Interviewer: The target is a Bacteroidota protein containing a molybdopterin-guanine dinucleotide biosynthesis protein B (MobB) domain, and the binder is a 126-residue nanobody.

The target sequence, possibly a single domain of the protein, is: MRKTFENTLIVAGSGRNCGKTSFLCDLLRNLQLPEVAAVKITPHFHESTDGLVLLNDHTAFKIYREENRDSEKDSSRFLQAGAKTSIYIQTEDDTLLEAFDFASHFLGEGQPVVIESAALAKYIHPALFLFVQKENEPAKNSAESILPFADGIIYSDGKRFSISPKQIIFEKTWKIRYQ

The starting nanobody is: DVQLVESGGGLVQAGGSLRVSCAASGRTFGFLSMGWFRQAPGKEREFVAAINSIGGTTYYADSVKGRFTISRDSAKNTVYLQMNSLKPEDTAVYYCAASDLLLVRGSGRAAVYQYWGQGTQVTVSS

Predicted structure:
């Protein structure tokens, strides 16, 4: 049985350029929640970049805190958008839950969290899971496997979203509201 | 703004039928997913049925499946809930709700609906 996380919003998307990071950044700017954390989880392992502080160096996964506010990295953009903490996790799916559990130690109890992840929703039950589908582009295979877990789909044309990021709010849990 | 106006509620005998409707109005917008929730006195609001914005896929709570049918007038932003074989436990205020999302697994979750009507009373007598 998947564990429930009422403080967690997951966003995934159909592909690299579907606008999911831009959606999250706009969401963060509108929330004006000084305590909100942002997490990006990727299966891609790359050398550490300027501003990443290693929190764990496990053989199967790496967890970083992002401290660079001046780069175009997704993790830097989350800080620019107003996240208090930006966590970057490099892990494959079979160690994803272990990596996430470890990363949670660096987050406060009940802290609002937004997560960009292609796979996490298979392993946890978030308060809200939204899938960003770019019009006229097929979803990647990994994205197709998580689509059935989504609460709903947001369509994107690359510039606009079928739902405004301003309508995502946190009041004890994540919800969608008019205004 | 999107405004939702329910109509068609009333008193009906057990075993009878009733049709309620919900019209969406306001500024021009794209497709809406629409649904029905209900709340009996002293109970939490519960999901009844939904119809998504694209393709017209329908979702039903187990308690009403086979008895209730949700449908949409494609020429209008209006949905209907046809309620057949009504039981006293169906007595509730029925609320129309709408979402800009294309609803999937979230169709039964109030948290994904942005727009709500004021409700219409349905009373089923024995």
């Amino acid at each position: 049985m998947r564990k429930t996380f009422e403080n967690t919003l997951i966003v995934a998307g159909s592909g690299r350029n579907c606008g999911k990071t831009s959606f999250l950044c706009d969401l963060l700017r509108n929330l004006q929640l000084p305590e909100v954390a942002a997490v990006k989880i990727t299966p891609h392992f790359h050398e550490s970049t300027d501003g990443l502080v290693l929190l764990n160096d496990h053989t199967a996964f790496k967890i970083y805190r992002e401290e660079n506010r001046d780069s175009e990295k997704d993790s830097s953009r989350f800080l620019q958008a107003g996240a208090k903490t930006s966590i970057y996790i490099q892990t494959e799916d079979d160690t994803l839950l272990e990596a996430f559990d470890f990363a949670s130690h660096f987050l406060g109890e009940g802290q609002p969290v937004v997560i960009e992840s292609a796979a996490l929703a298979k392993y946890i039950h978030p308060a809200l899971f939204l899938f960003v589908q770019k019009e006229n582009e097929p979803a990647k295979n990994s994205a197709e496997s998580i689509l059935p877990f989504a609460d709903g789909i947001i369509y994107s044309d690359g510039k606009r979203f079928s739902i405004s990021p301003k309508q995502i709010i946190f009041e004890k849990t994540w919800k969608i509201r008019y205004q | 703004d999107v405004q939702l106006v329910e109509s068609g509620g009333g008193l009906v005998q057990a075993g009878g039928s009733l049709r309620v409707s919900c019209a969406a109005s306001g500024r021009t917008f794209g497709f809406l997913s629409m649904g029905w929730f209900r709340q009996a006195p002293g109970k939490e609001r519960e999901f009844v049925a939904a119809i998504n914005s694209i393709g017209g896929t329908t979702y039903y709570a187990d308690s009403v499946k086979g008895r209730f049918t949700i449908s949409r007038d494609s020429a209008k932003n209006t949905v209907y809930l046809q309620m057949n074989s009504l039981k006293p436990e169906d007595t509730a205020v029925y609320y129309c709700a709408a979402s800009d999302l294309l609803l999937v697994r979230g169709s039964g979750r109030a948290a994904v609906y942005q727009y709500w009507g004021q409700g219409t009373q349905v009373t089923v007598s024995s």

Where do they meet?

Designer: On strands and loops toward the target's C-terminus. The nanobody's third binding loop, CDR3, forms backbone hydrogen bonds with target A150, D151, I153 and I176. All structures and effects described here are computed rather than measured, with each outcome resting on how a structure prediction model rates the interface.

Interviewer: Each variant is compared with the reference, the best design so far. What does the binder edit D100T do?

Designer: D100, in CDR3, rests against target I163. With threonine, predicted binding is greatly reduced. The nanobody has no reliable placement, so it is only an inference that a short, branched side chain fits poorly here.

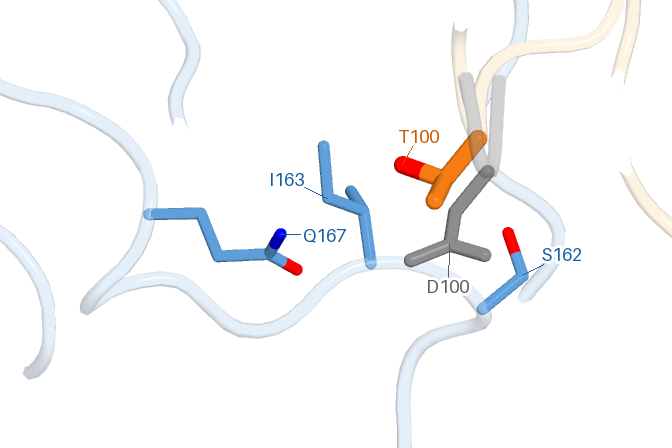
D100T near target S162, I163 and Q167, with the old side chain gray, the new one orange and target residues blue. These views use one predicted model apiece and draw its polar contacts as dashes; the text follows the consensus of the predictions, so the two can differ.

Interviewer: What about G106N, further along CDR3?

Designer: G106 shares a backbone hydrogen bond with target D151. The modelled interaction gets much weaker, and no dependable pose emerges. Glycine may permit a bend or a close approach that asparagine hinders.

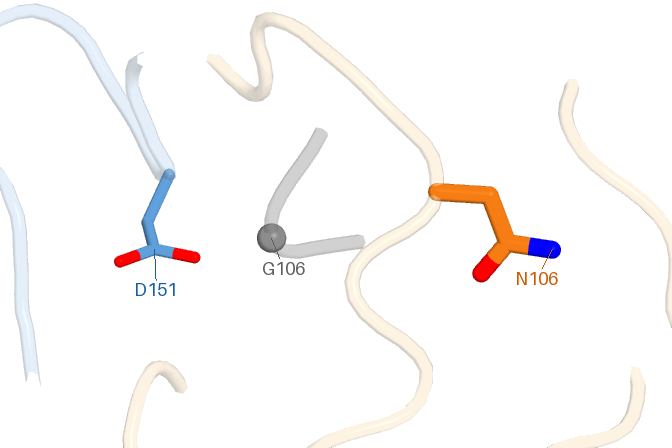
G106N beside target D151, with the variant overlaid on the reference pose.

Interviewer: And D100Q?

Designer: This again replaces the aspartate touching target I163. Predicted binding is improved, and the variant becomes the reference. Q100 keeps that contact and hydrogen-bonds to target Q167 and the S162 backbone. Binder Q114 loses its own bond to Q167, while binder V104 gains contact with target P148. Glutamine's longer reach and ability to donate hydrogen bonds probably help.

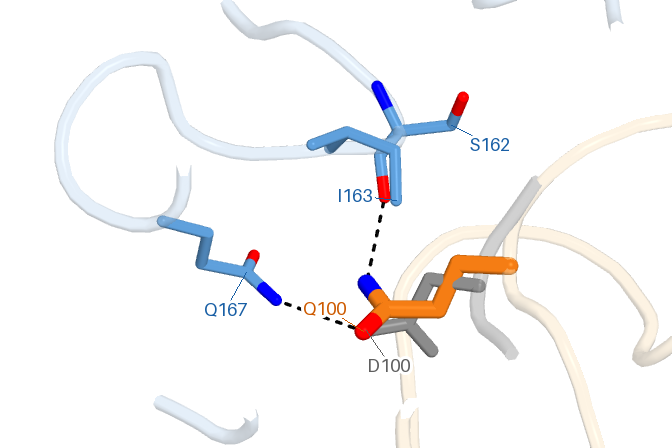
D100Q with target S162, I163 and Q167.

Interviewer: With Q100 in place, how does Q114I fare?

Designer: Q114, late in CDR3, lies against target I176, R177 and Y178. The edit is predicted to be strongly deleterious. Isoleucine retains I176 and Y178 but loses R177, suggesting that a longer, polar side chain suits this stretch better.

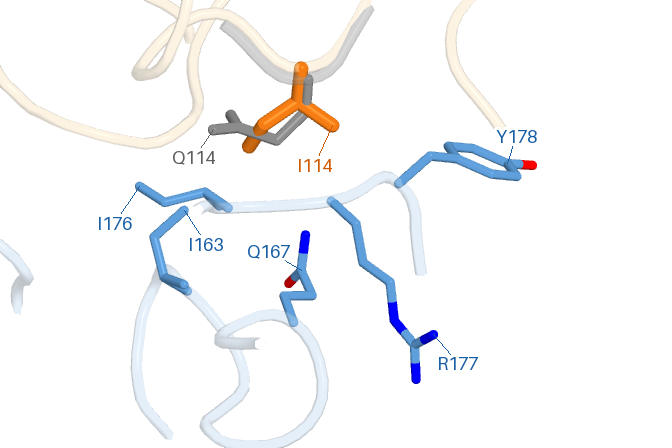
Q114I among target I163, Q167, I176, R177 and Y178.

Interviewer: What happens with Q114Y?

Designer: The same glutamine, alongside target I176 to Y178, becomes aromatic. Predicted binding is sharply reduced, and the complex has no trustworthy arrangement. Like isoleucine, tyrosine may lack the slim, flexible shape this spot accommodates.

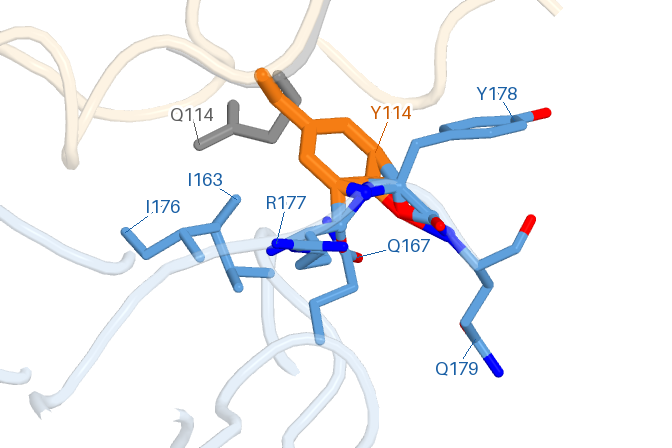
Q114Y with target I163, Q167 and I176 through Q179.

Interviewer: How about V104Y?

Designer: V104, in the middle of CDR3, touches target P148, G152 and I153, and its backbone bonds to that of D151. The modelled interaction gets far weaker. No convincing pose remains, plausibly because the ring is too large for the space valine occupies.

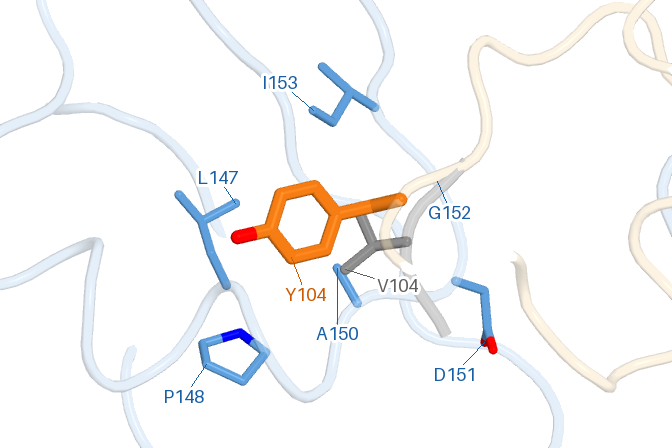
V104Y near target L147, P148 and A150 through I153.

Interviewer: What does R105Y do next door?

Designer: R105 lies over target P148 and F149 and hydrogen-bonds to the backbones of P148 and A150, although it is near the similarly charged target R2. Tyrosine is predicted to be highly deleterious. It only grazes P148 and A150, so arginine's flexible chain may follow this surface in a way a rigid ring cannot.

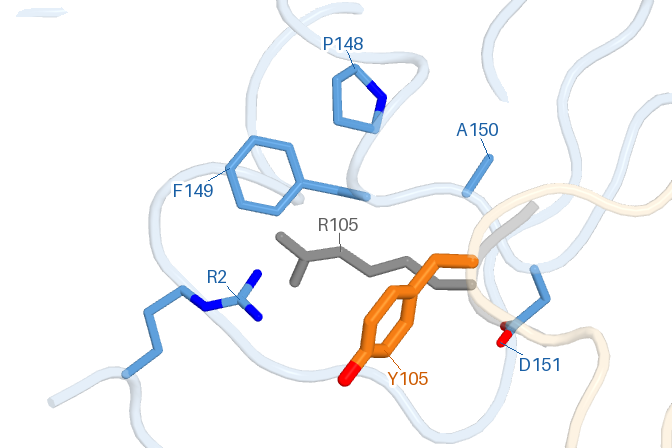
R105Y with target R2 and P148 through D151.

Interviewer: And S107G?

Designer: S107, also in CDR3, merely brushes target D151. Predicted binding is greatly reduced, leaving the nanobody without a reliable placement. That faint contact doesn't explain the loss; perhaps a glycine right after G106 makes the loop too flexible.

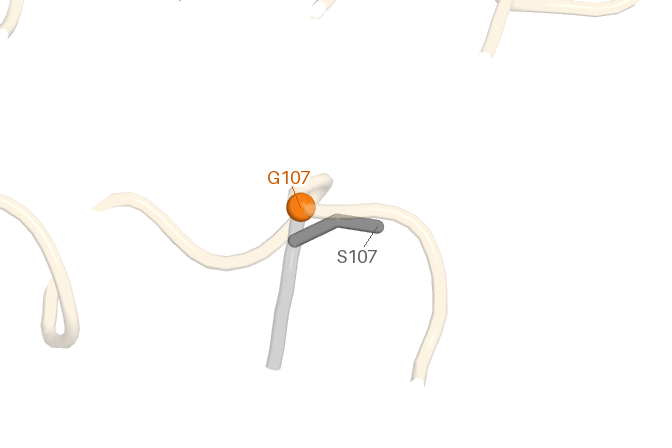
S107G, with no target residue close enough to draw.

Interviewer: What comes of L101P?

Designer: L101 in CDR3 nestles among target L130, G152, I153, I163 and I176, a largely hydrophobic patch. The modelled interaction becomes much weaker, with no credible pose. Proline probably gives up leucine's packing and also constrains the backbone beside binder L102, which hydrogen-bonds to target I153.

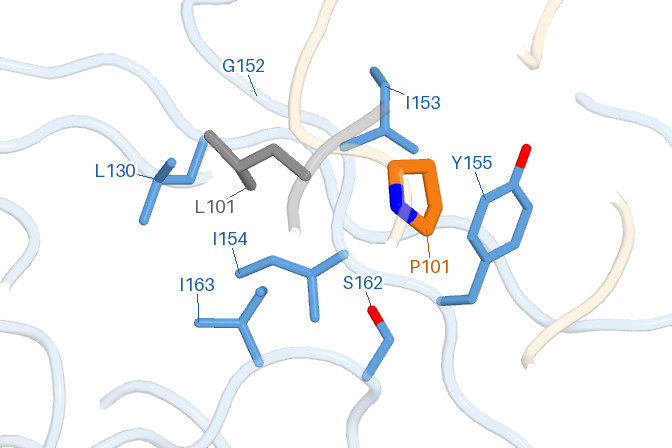
L101P among target L130, G152 through Y155, S162 and I163.

Interviewer: How does G106A compare with the reference?

Designer: It adds a methyl group to the glycine bonded to target D151's backbone. Predicted binding is reduced. A106 makes no lasting contact, binder V104 loses target P148 and its bond to D151, and binder R105 loses its bond to P148. Both neighbours gain contacts with target A150, and R105 forms a salt bridge with D151. Even a small side chain seems to shift the loop.

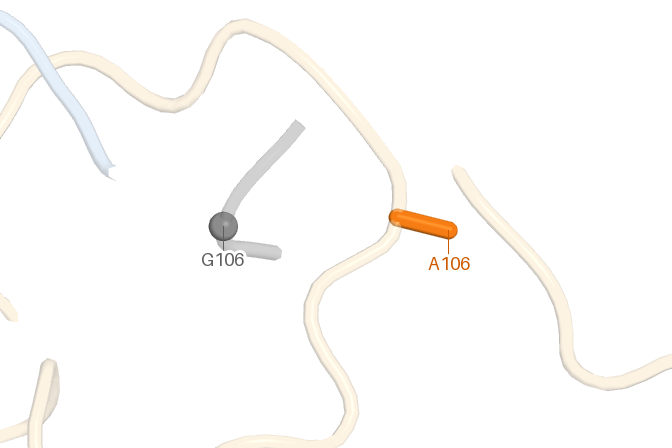
G106A, with the old binder overlaid on the new pose and no target residue near enough to draw.

Interviewer: What about Y113F?

Designer: Y113 in CDR3 has only a glancing contact with target I176. Removing its hydroxyl is predicted to be strongly deleterious. F113 has no persistent target contact, binder V104 loses its backbone bond to target D151, and binder R105 loses its bond to P148 and its packing against F149. These distant changes suggest that the hydroxyl supports the loop's shape.

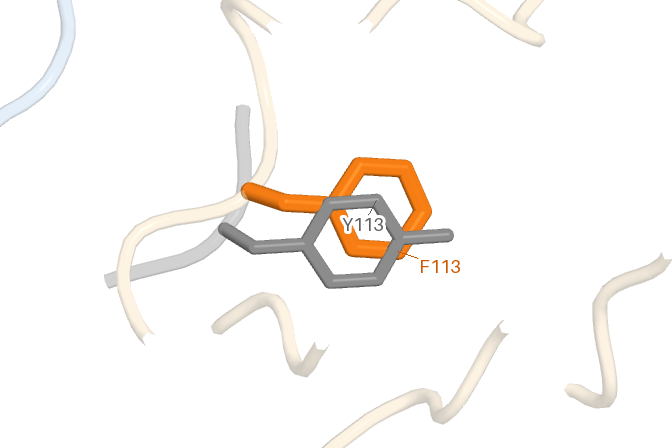
Y113F, with no target residue within drawing distance.

Interviewer: Over in CDR1, what does F29Y do?

Designer: F29 sits against target F161 and S162. The modelled interaction gets stronger, so Y29 joins Q100 in the reference. The tyrosine itself has no consistent target contact. Binder L32 now meets target Y155, while binder R105 loses its hydrogen bond to P148. CDR1 may settle differently, though the contacts don't establish why that helps.

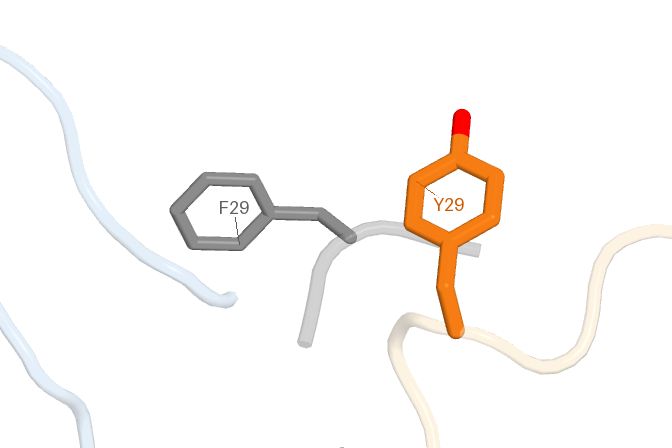
F29Y, with the old binder superimposed on the new pose and no target residue close enough to show.

Interviewer: And R109K, back in CDR3?

Designer: R109 hydrogen-bonds to the backbone of target A127 and lies against D151, forming a salt bridge. Lysine is predicted to be beneficial and is carried into the reference. It keeps all those interactions. Binder L101 gains target I153, A111 gains target K175, and R105 gains a backbone bond with target D151. Meanwhile, binder I54 loses target Y155 and L101 loses target I176. The smaller positive group may let the loop seat better.

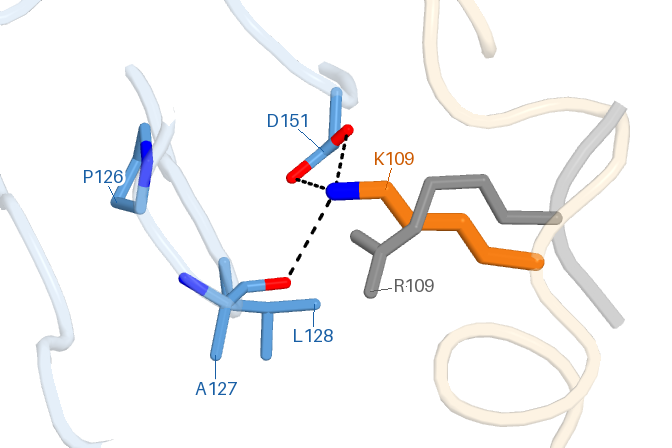
R109K with target P126, A127, L128 and D151.

Interviewer: What is the effect of G106L on this reference?

Designer: G106 still makes its backbone bond with target D151. Predicted binding is severely reduced, and no dependable pose is found. Alongside asparagine and alanine, leucine suggests that this position has little tolerance for any side chain.

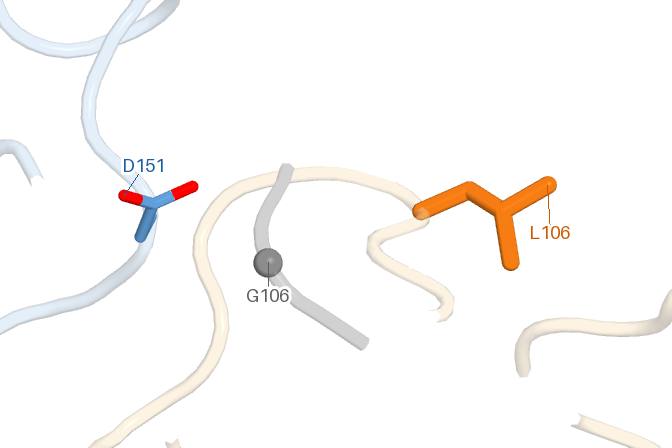
G106L beside target D151, with the variant placed on the reference pose.

Interviewer: How does Y113Q turn out?

Designer: It replaces the tyrosine that skims target I176. The modelled interaction gets far weaker, and the nanobody's placement becomes uncertain. Since neither phenylalanine's ring nor glutamine's polarity is enough, the loop may need ring and hydroxyl together.

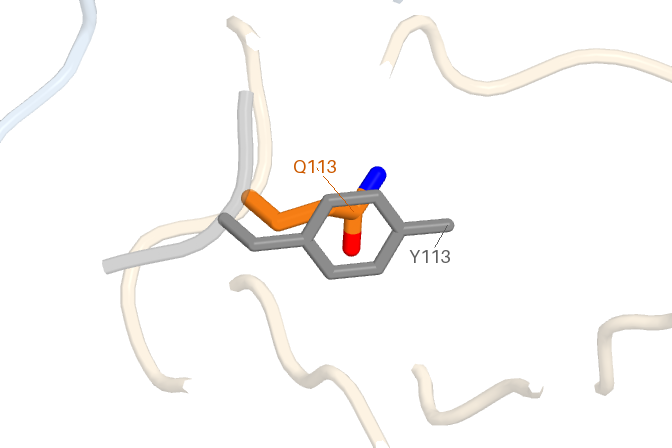
Y113Q, with no target residue near enough to appear.

Interviewer: What about V104L?

Designer: The valine contacts target P148, G152 and I153 and bonds to the D151 backbone. Leucine is predicted to be deleterious. It keeps G152, I153 and the bond, but trades P148 for target L147 and A150, and binder R105 loses its backbone bond to D151. Extra bulk probably displaces the loop, which would fit the larger loss with tyrosine.

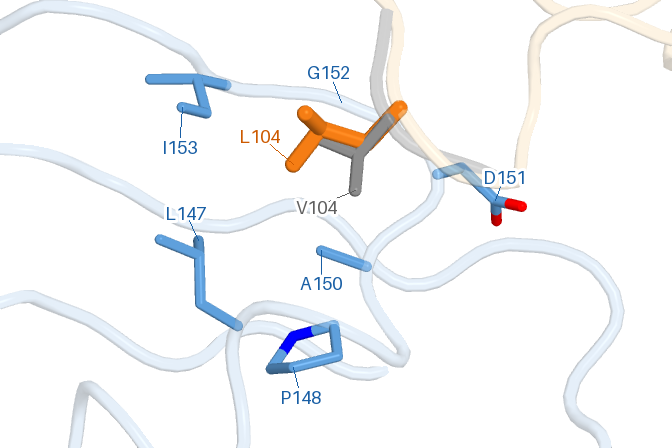
V104L among target L147, P148 and A150 through I153.

Interviewer: And R105D?

Designer: This reverses the charge near target R2. The arginine rests on target P148 and F149, with backbone bonds to A150 and D151. Predicted binding is greatly reduced. Aspartate scarcely reaches P148 and A150, binder G106 loses its bond to D151, and binder L101 and A111 lose target I153 and K175, respectively. New contacts from binder K109 to target P126 and binder V112 to D151 don't compensate. As with tyrosine, losing arginine's fit seems to outweigh any relief of charge repulsion.

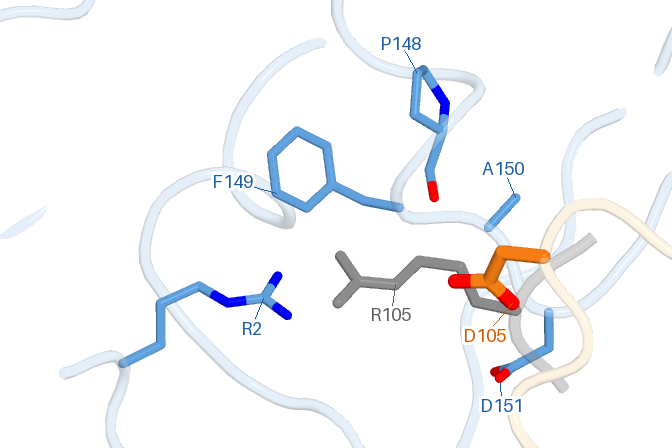
R105D with target R2 and P148 through D151.

Interviewer: Which design is best overall?

Designer: The one carrying F29Y, D100Q and R109K. Its predicted binding is greatly improved over the start, and its interface is modelled with confidence.

Its sequence is: DVQLVESGGGLVQAGGSLRVSCAASGRTYGFLSMGWFRQAPGKEREFVAAINSIGGTTYYADSVKGRFTISRDSAKNTVYLQMNSLKPEDTAVYYCAASQLLLVRGSGKAAVYQYWGQGTQVTVSS

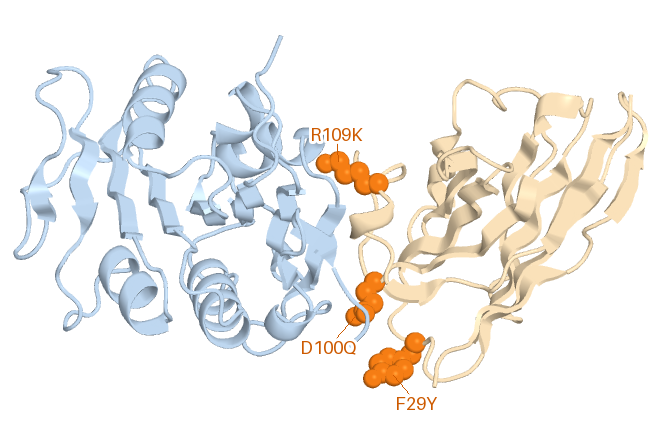
The whole final complex, with the target pale blue, the binder pale orange and side chains that differ from the start as orange spheres.

Interviewer: What does this target want from a binder?

Designer: The predictions favor a CDR3 whose backbone pairs with target A150, D151 and I153 through binder L102, V104, R105 and G106, and with target I176 through binder A111. Around those bonds, they favor leucine at binder position 101 for the hydrophobic patch, compact valine at 104, arginine at 105 across target P148 and F149, and glycine at 106.

They also prefer glutamine at 100 to reach target S162 and Q167, lysine at 109 to pair with target D151, and glutamine at 114 along target I176 to Y178. Binder Y29, S107 and Y113 are favored despite little direct contact, possibly because they shape the loops.

The changes to avoid, on these predictions, are added bulk at 104 or 106, threonine at 100, proline at 101, glycine at 107, an aromatic or acidic residue at 105, a branched or aromatic one at 114, and loss of either the ring or the hydroxyl at 113.